A nanobody against a DUF4939 domain-containing protein

The binder covers a largely helical surface of a DUF4939 domain-containing protein from Phellinidium pouzarii, where hydrophobic side chains and threonines lie beside a lysine and an arginine.

Target sequence: MSTPAPIGEARISKPNNFDGDKGYAHHFLSSCEAYLSLNEQVYNTDKRKIIFVLSFMLEKAAGDWATNCTTIALAPNPITNTPTSFGTWQNFVNNFRNTFITTNDSADA

Starting nanobody: QLQLVESGGGLVQAGGSMRLSCAASRNIFYYPMGWHRQAPGKQRELVAKILIGVSLYADSVKGRFTISRDNTKNTVYLQMNSLKVEDTAVYYCAADDFDSDDPYWGQGTQVTVSS

Modelled complex:
């Protein structure tokens, strides 16, 4: 049996798309983390985890943010021919929280 | 194990159009996919890349070439319009393999643009 796409267990629902509504950002990220945790054989690199999350961020503020992340990661280094990476999963999650989740005790103004 | 087979190349007059296809042996949704080209005596260069809904193009082809993909067919396309003699090259399909340092490459398809 060939590997179907998407790969992994189908018993848990995939996250809903995220459009940047801060009221749902924590739920969105938690849903992504739960899915990735249950499908670790498929999502066994930081790049795969990050691309999984970005694939649900297609519209409005989330789409703009995700497009910027993806554009930076896809741009080749013209000197070394080394592709720019997405960085680490931990840094990605921290950047997401700083952008869409403002629930720590520091308020914006 | 990810195998890429290009097709659609050939001879075309300048100003014409051509569409290249790259059939993948497995699901390509999570792969950054791209087209590269190599003209005689030159280094292979990136033409276009696509991941999810983001596409990037070399400056020399912007506005003339469009990369797209059909995930149900595991196929990536390069639509080439307003072709120039300078576009003559072997075109290679590539998939970035997140598990290794080397991308997967197809065998290439020749595109020849005559004036």
């Amino acid at each position: 049996m060939s590997t179907p796409a998407p790969i992994g267990e189908a018993r848990i629902s995939k996250p809903n798309n995220f459009d940047g509504d801060k009221g749902y950002a924590h739920h969105f990220l938690s849903s992504c983390e739960a899915y990735l945790s249950l499908n670790e054989q498929v999502y066994n690199t930081d790049k795969r985890k990050i691309i999984f999350v970005l694939s649900f961020m297609l519209e409005k503020a989330a789409g703009d943010w995700a497009t910027n992340c993806t554009t930076i990661a896809l741009a080749p280094n013209p000197i070394t021919n080394t592709p720019t990476s997405f960085g680490t999963w931990q840094n990605f999650v921290n950047n997401f929280r700083n952008t869409f989740i403002t629930t720590n005790d520091s308020a914006d103004a | 194990q990810l195998q890429l087979v290009e097709s659609g190349g050939g001879l075309v007059q300048a100003g014409g159009s051509m569409r290249l296809s790259c059939a993948a042996s497995r699901n390509i949704f999570y792969y950054p996919m791209g087209w590269h080209r190599q003209a005689p005596g030159k280094q292979r260069e990136l033409v276009a890349k696509i991941l999810i809904g983001v596409s990037l193009y070399a400056d020399s082809v912007k506005g003339r070439f469009t990369i797209s993909r059909d995930n149900t067919k595991n196929t990536v396309y390069l639509q080439m319009n307003s072709l120039k003699v300078e576009d003559t090259a072997v075109y290679y399909c590539a998939a970035d393999d997140f598990d290794s340092d080397d991308p997967y490459w197809g065998q290439g398809t020749q595109v020849t643009v005559s004036s």

Every structure and every gain or loss in binding here is computed, and none has been checked by experiment. Numbering runs sequentially along each chain, not by an antibody scheme.

At the start, the binder's CDR1 lies against target Y43, I51, F52 and S55, CDR2 spans target I51 to L74, and CDR3 meets target K47 and R48. Each variant is built on the reference, the best design so far, and only an improvement replaces it.

1. Q: Were the binder to carry K49->Q, V54->M and F98->W, how would it fare? A: Likely far worse than the reference. Binder K49 hydrogen-bonds to the backbone of target L74, V54 rests on target T67 and T70, and F98 on target K47. The variant cannot be placed reliably, so the cause stays open.

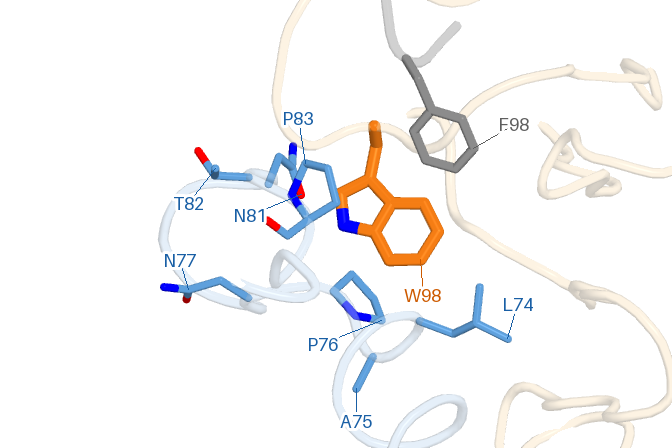
F98->W laid onto the earlier pose near target L74 and P83, with the old side chain gray, the new one orange and target residues blue. These views use one predicted model apiece and draw its polar contacts as dashes; the text follows the consensus of the predictions, so the two can differ.

2. Q: Is binding lower or higher after L51->Y and F98->W? A: Much lower, by prediction. Binder L51 sits among target I51, T70, L74 and F86. Tyrosine may be too bulky there, but no dependable pose emerges, and the tryptophan could also be responsible.

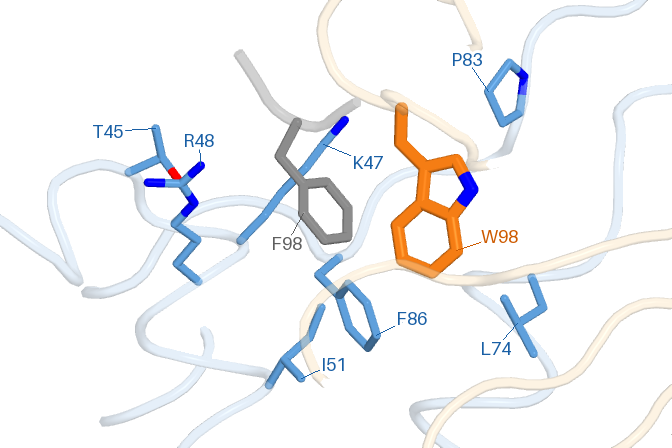
F98->W laid onto the earlier pose, near target K47 and R48.

3. Q: Would the nanobody bind better or worse after N27->M, Y30->A and L51->F? A: Far worse, as modelled. Binder N27 only grazes target P6, but Y30 hydrogen-bonds to target Y43 and covers target I51 and F52. Alanine presumably gives that up, although the new arrangement is uncertain.

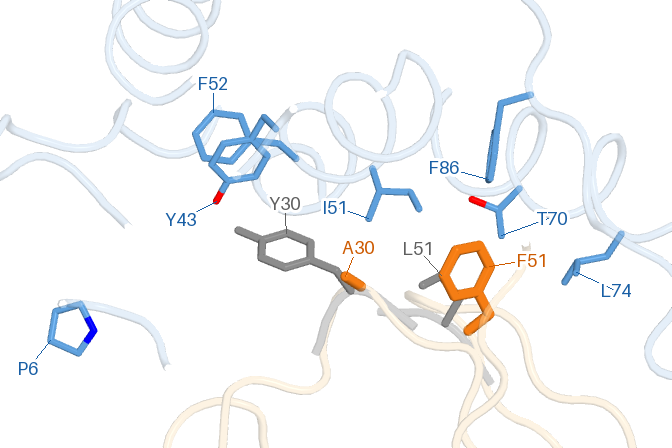
L51->F and Y30->A, with target Y43, I51, F52 and L74.

4. Q: Suppose L51->Q, I52->V and F98->W were present. Would this be a poorer binder? A: Yes, a much poorer one is predicted. Binder I52 lies against target I51, L54 and S55. Shortening it while making its neighbour polar may weaken CDR2's hydrophobic face, but there is no trustworthy pose to check.

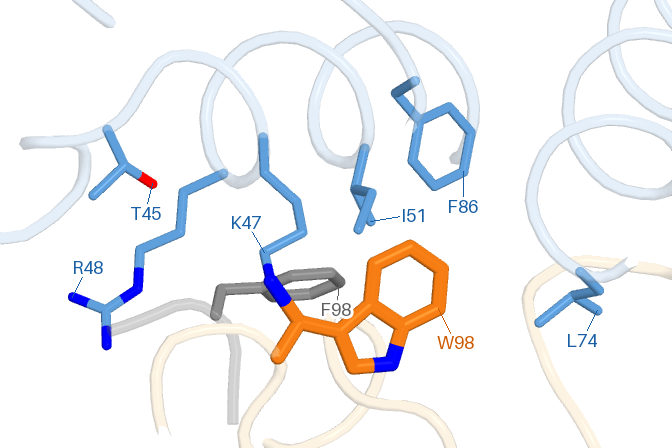
F98->W, with target T45, K47 and R48.

5. Q: Would the Y30->F, G53->R, D99->E variant outcompete the reference? A: Yes, it is predicted to, and it becomes the reference. Binder F30 lacks the hydrogen bond to target Y43 but nestles against target V42, Y43, R48 and I51. Where glycine had no steady contact, R53 lies along target L58 and hydrogen-bonds to its backbone. E99 trades a salt bridge with target R48 for a hydrogen bond to target T45. The pose shifts, and binder L51 leaves target I51. Arginine's reach may help, though no substitution is isolated.

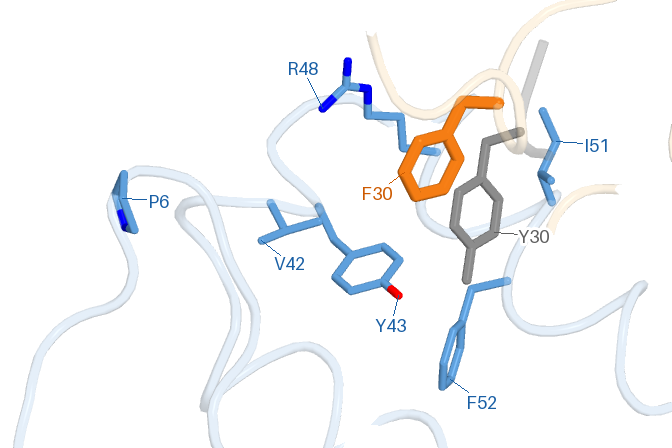
Y30->F, with target V42, Y43, R48 and I51.

6. Q: With R53->I and F98->Y, how would the binder fare? A: Likely worse than the reference. Isoleucine's side chain cannot hydrogen-bond to target L58 and hardly reaches it. Binder Y98 only skims the surface, where phenylalanine rested on target K47 and F86. Binder L51 regains target I51, apparently too little compensation.

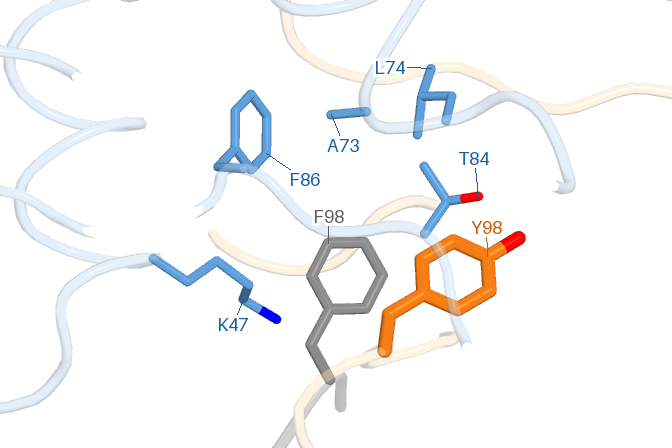
F98->Y, with target K47, L74 and F86.

7. Q: Is binding lower or higher after F29->L, K49->M and L56->Y? A: Far lower, as computed. In a shifted pose, binder position 29 loses target I51 and S55, position 56 loses target L74 and A75, and P32 also leaves target L74. M49 touches that leucine but cannot donate lysine's hydrogen bond to its backbone.

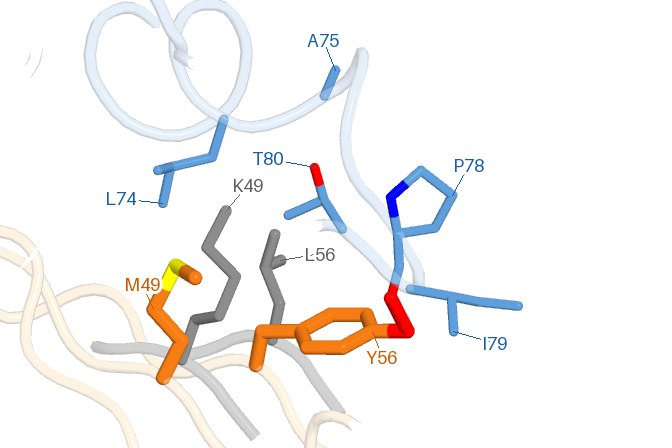
L56->Y and K49->M, with target L74 and A75.

8. Q: Would the nanobody bind better or worse after K49->Y, L51->M and E99->D? A: Much worse, the prediction says. Binder K49 and L51 both hold target L74, while E99 hydrogen-bonds to target T45. Without a credible pose for the variant, contacts cannot explain the drop.

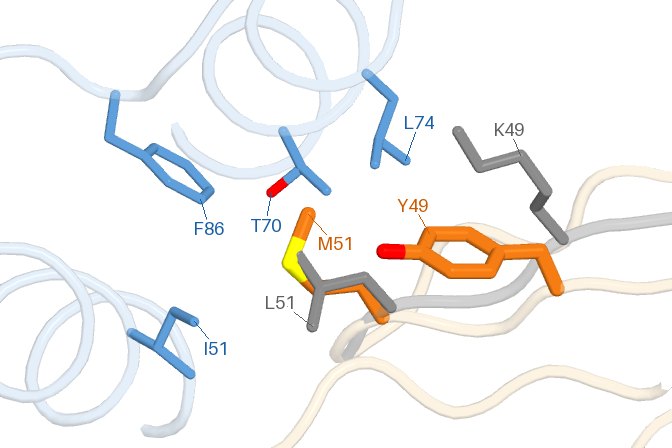
L51->M and K49->Y, with target T70, L74 and F86.

9. Q: Suppose the binder had P32->T, S55->A and L56->I. Would it be a poorer binder? A: No, a better one is expected, and all three carry forward. Binder T32 only brushes target L74, where proline sat firmly, I56 keeps that leucine but drops target A75, and binder position 55 has no steady contact either way. The benefit may be indirect: binder K49 now also leans on target L74, R53 hydrogen-bonds to the backbone of target M57, and the D97 backbone to target K47.

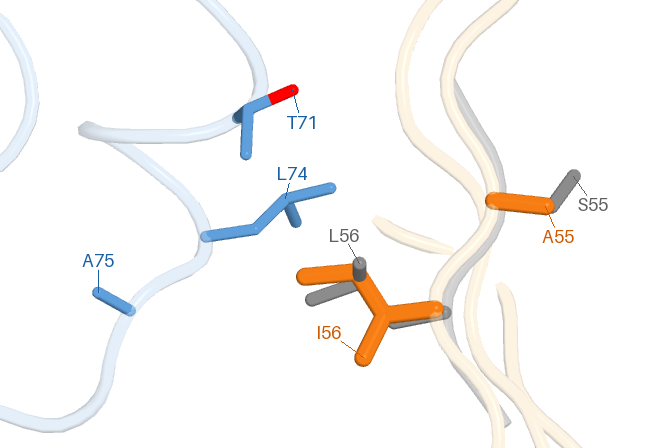
L56->I and S55->A, with target T71, L74 and A75.

10. Q: Would the F30->R, L51->F, F98->W variant outcompete the reference? A: No, it is predicted to lose heavily. Binder F30 touches target R48, so arginine might bring like charges together, and larger rings at 51 and 98 might crowd the interface. Both ideas are conjecture, since the pose is unresolved.

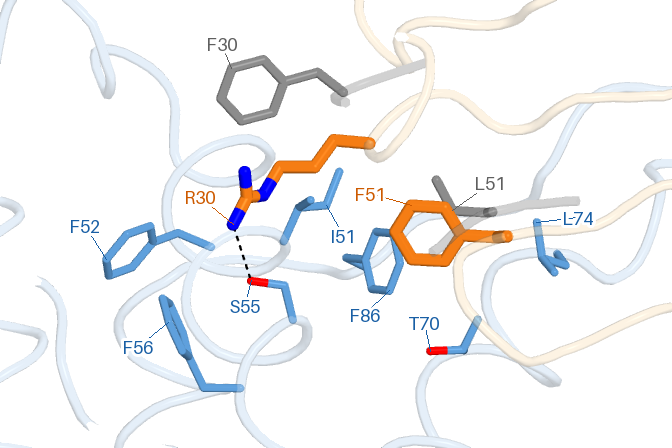
F30->R and L51->F, with target I51, F52, L74 and F86.

11. Q: Were the binder to carry L51->V, R53->K and V54->A, how would it fare? A: Likely far worse. Binder V51 keeps leucine's partners and adds target I51. But K53 loses arginine's hydrogen bonds to the backbone of target L54 and M57, and A54 keeps only target T70, where valine also reached target T67, T71 and L74. Binder K49 loses its hydrogen bond too, and new ones to target K47 seem not to compensate.

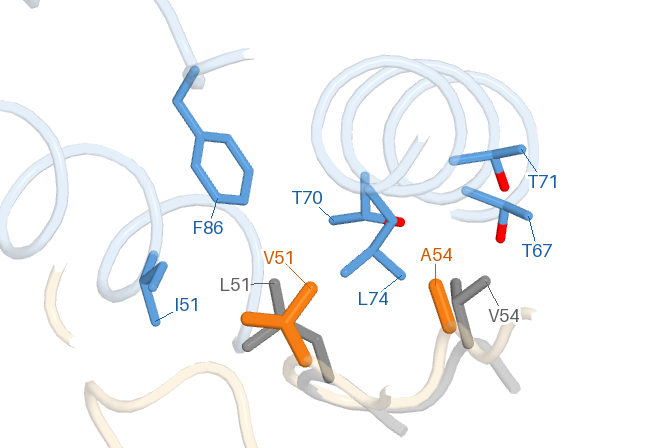
L51->V and V54->A, with target I51, T67, T70 and L74.

12. Q: Is binding lower or higher after F30->Q, V54->Y and D97->L? A: Much lower is the prediction, with no reliable placement. Binder D97 meets target K47 through its backbone, so likelier causes are the loss of the ring at 30 or a bulky tyrosine against the target's threonines.

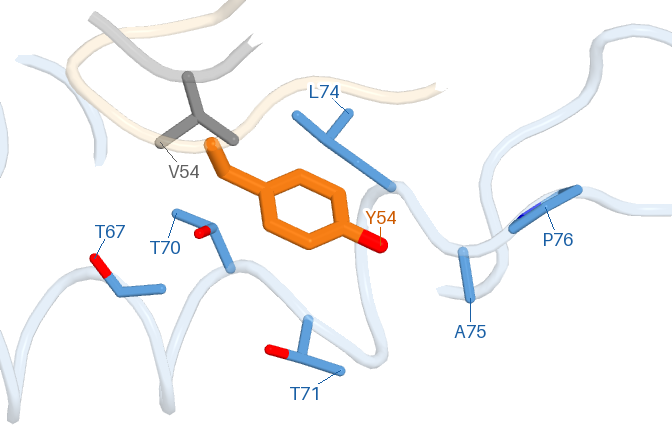
V54->Y, with target T67, T70, T71 and L74.

13. Q: Would the nanobody bind better or worse after F30->T, L51->S and E99->D? A: Worse, as modelled. The pose shifts: CDR1 finds new contacts around target Y43, R48 and F52, and binder D99 meets target P83. However, the small, polar S51 loses target T70 and F86, and binder K49 and R53 lose hydrogen bonds to target L74 and M57. CDR2's losses seem to dominate.

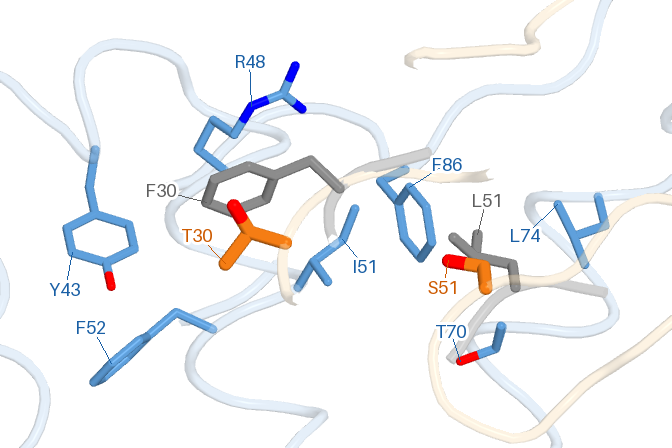
F30->T and L51->S, with target Y43, R48, T70 and L74.

14. Q: Suppose F30->Q and I52->T were present. Would this be a poorer binder? A: Yes, far poorer by prediction. Both old side chains press against target I51, their polar replacements merely graze it, and binder F29 loses it too. This patch appears to prefer hydrophobic cover.

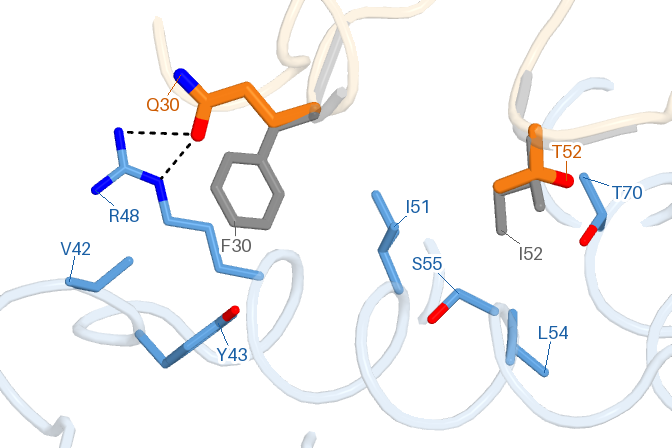
F30->Q and I52->T, with target Y43, I51, L54 and S55.

15. Q: Would the V54->S, E99->D variant outcompete the reference? A: No, it is expected to lose. Binder S54 hydrogen-bonds to target T70 but surrenders valine's broad contact with that helix. Position 99 touches only lightly before and after, which points to the serine without proving it.

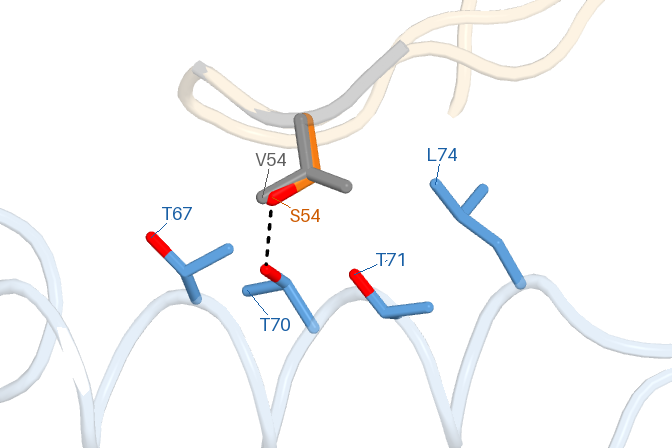
V54->S, with target T67, T70, T71 and L74.

16. Q: With I52->L and F98->D, how would the binder fare? A: Likely better than the reference, which it replaces. Binder L52 keeps target I51, L54 and S55. D98 stays against target K47, where a negative charge plausibly suits. Binder T32 and the D96 backbone now hydrogen-bond to that lysine in place of D97, and R53 switches from the backbone of target M57 to that of L58. Either substitution, or both, may be responsible.

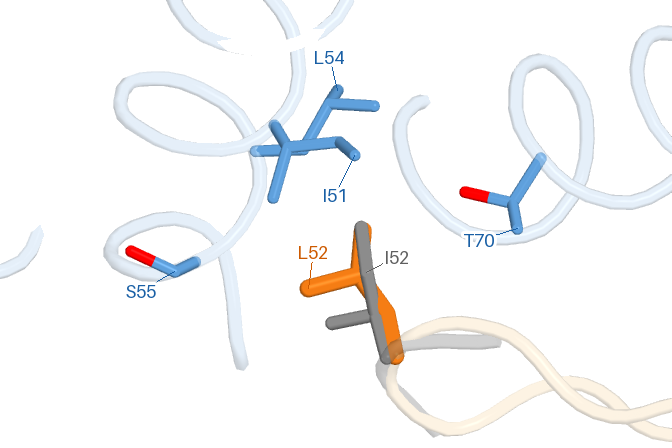
I52->L, with target I51, L54 and S55.

17. Q: Is binding lower or higher after F29->N, R53->F and V54->L? A: Far lower, as computed. Binder N29 loses target S55 and scarcely reaches target I51, which F30 also leaves. F53 lies on target L58 without arginine's hydrogen bond, and binder L54 loses target T67.

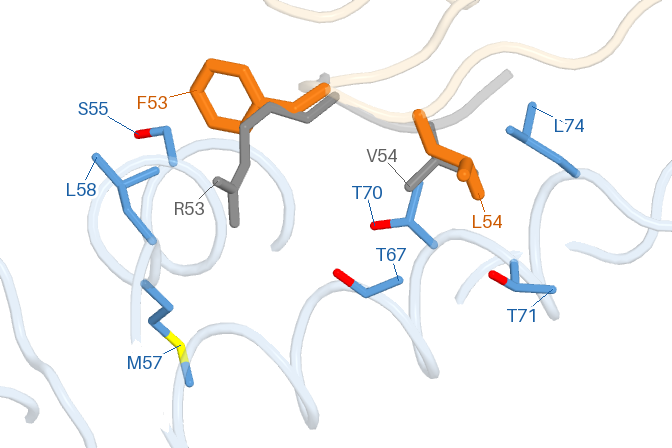
V54->L and R53->F, with target L58, T67, T70 and L74.

The best design is variant 16, predicted to bind far better than the start, with a confidently modelled interface. It carries Y30->F, P32->T, I52->L, G53->R, S55->A, L56->I, F98->D and D99->E.

Final sequence: QLQLVESGGGLVQAGGSMRLSCAASRNIFFYTMGWHRQAPGKQRELVAKILLRVAIYADSVKGRFTISRDNTKNTVYLQMNSLKVEDTAVYYCAADDDESDDPYWGQGTQVTVSS

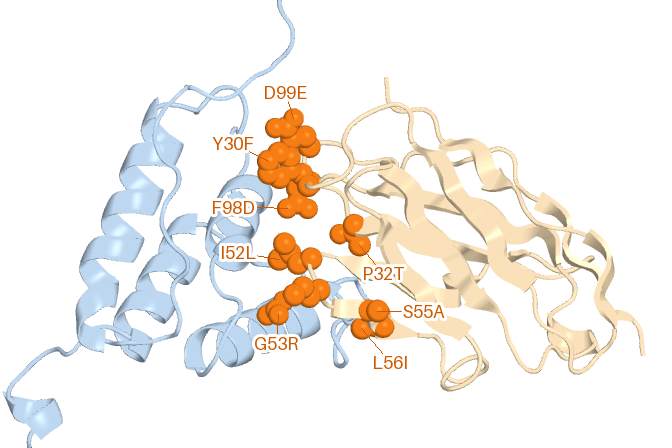
The final complex, target pale blue and binder pale orange, with side chains that differ from the start as orange spheres.

What does this target want? Substitutions always come in groups here, so each preference is an inference. The predictions favor a hydrophobic centre: phenylalanines at binder 29 and 30 and leucine at 52 around target I51, with binder L51, V54 and I56 along the helix bearing target T70 and L74. They favor long hydrogen-bond donors at the edges, binder K49 and R53, which reach the target's backbone. Near target K47 and R48 they favor threonine at 32 and an acidic CDR3, whose D97 forms a salt bridge with target R48 in the final model. They disfavor small or polar replacements in the centre, extra bulk at 51 or 54, and replacing K49 or R53. Tryptophan at 98 also appears only in variants predicted to be far worse.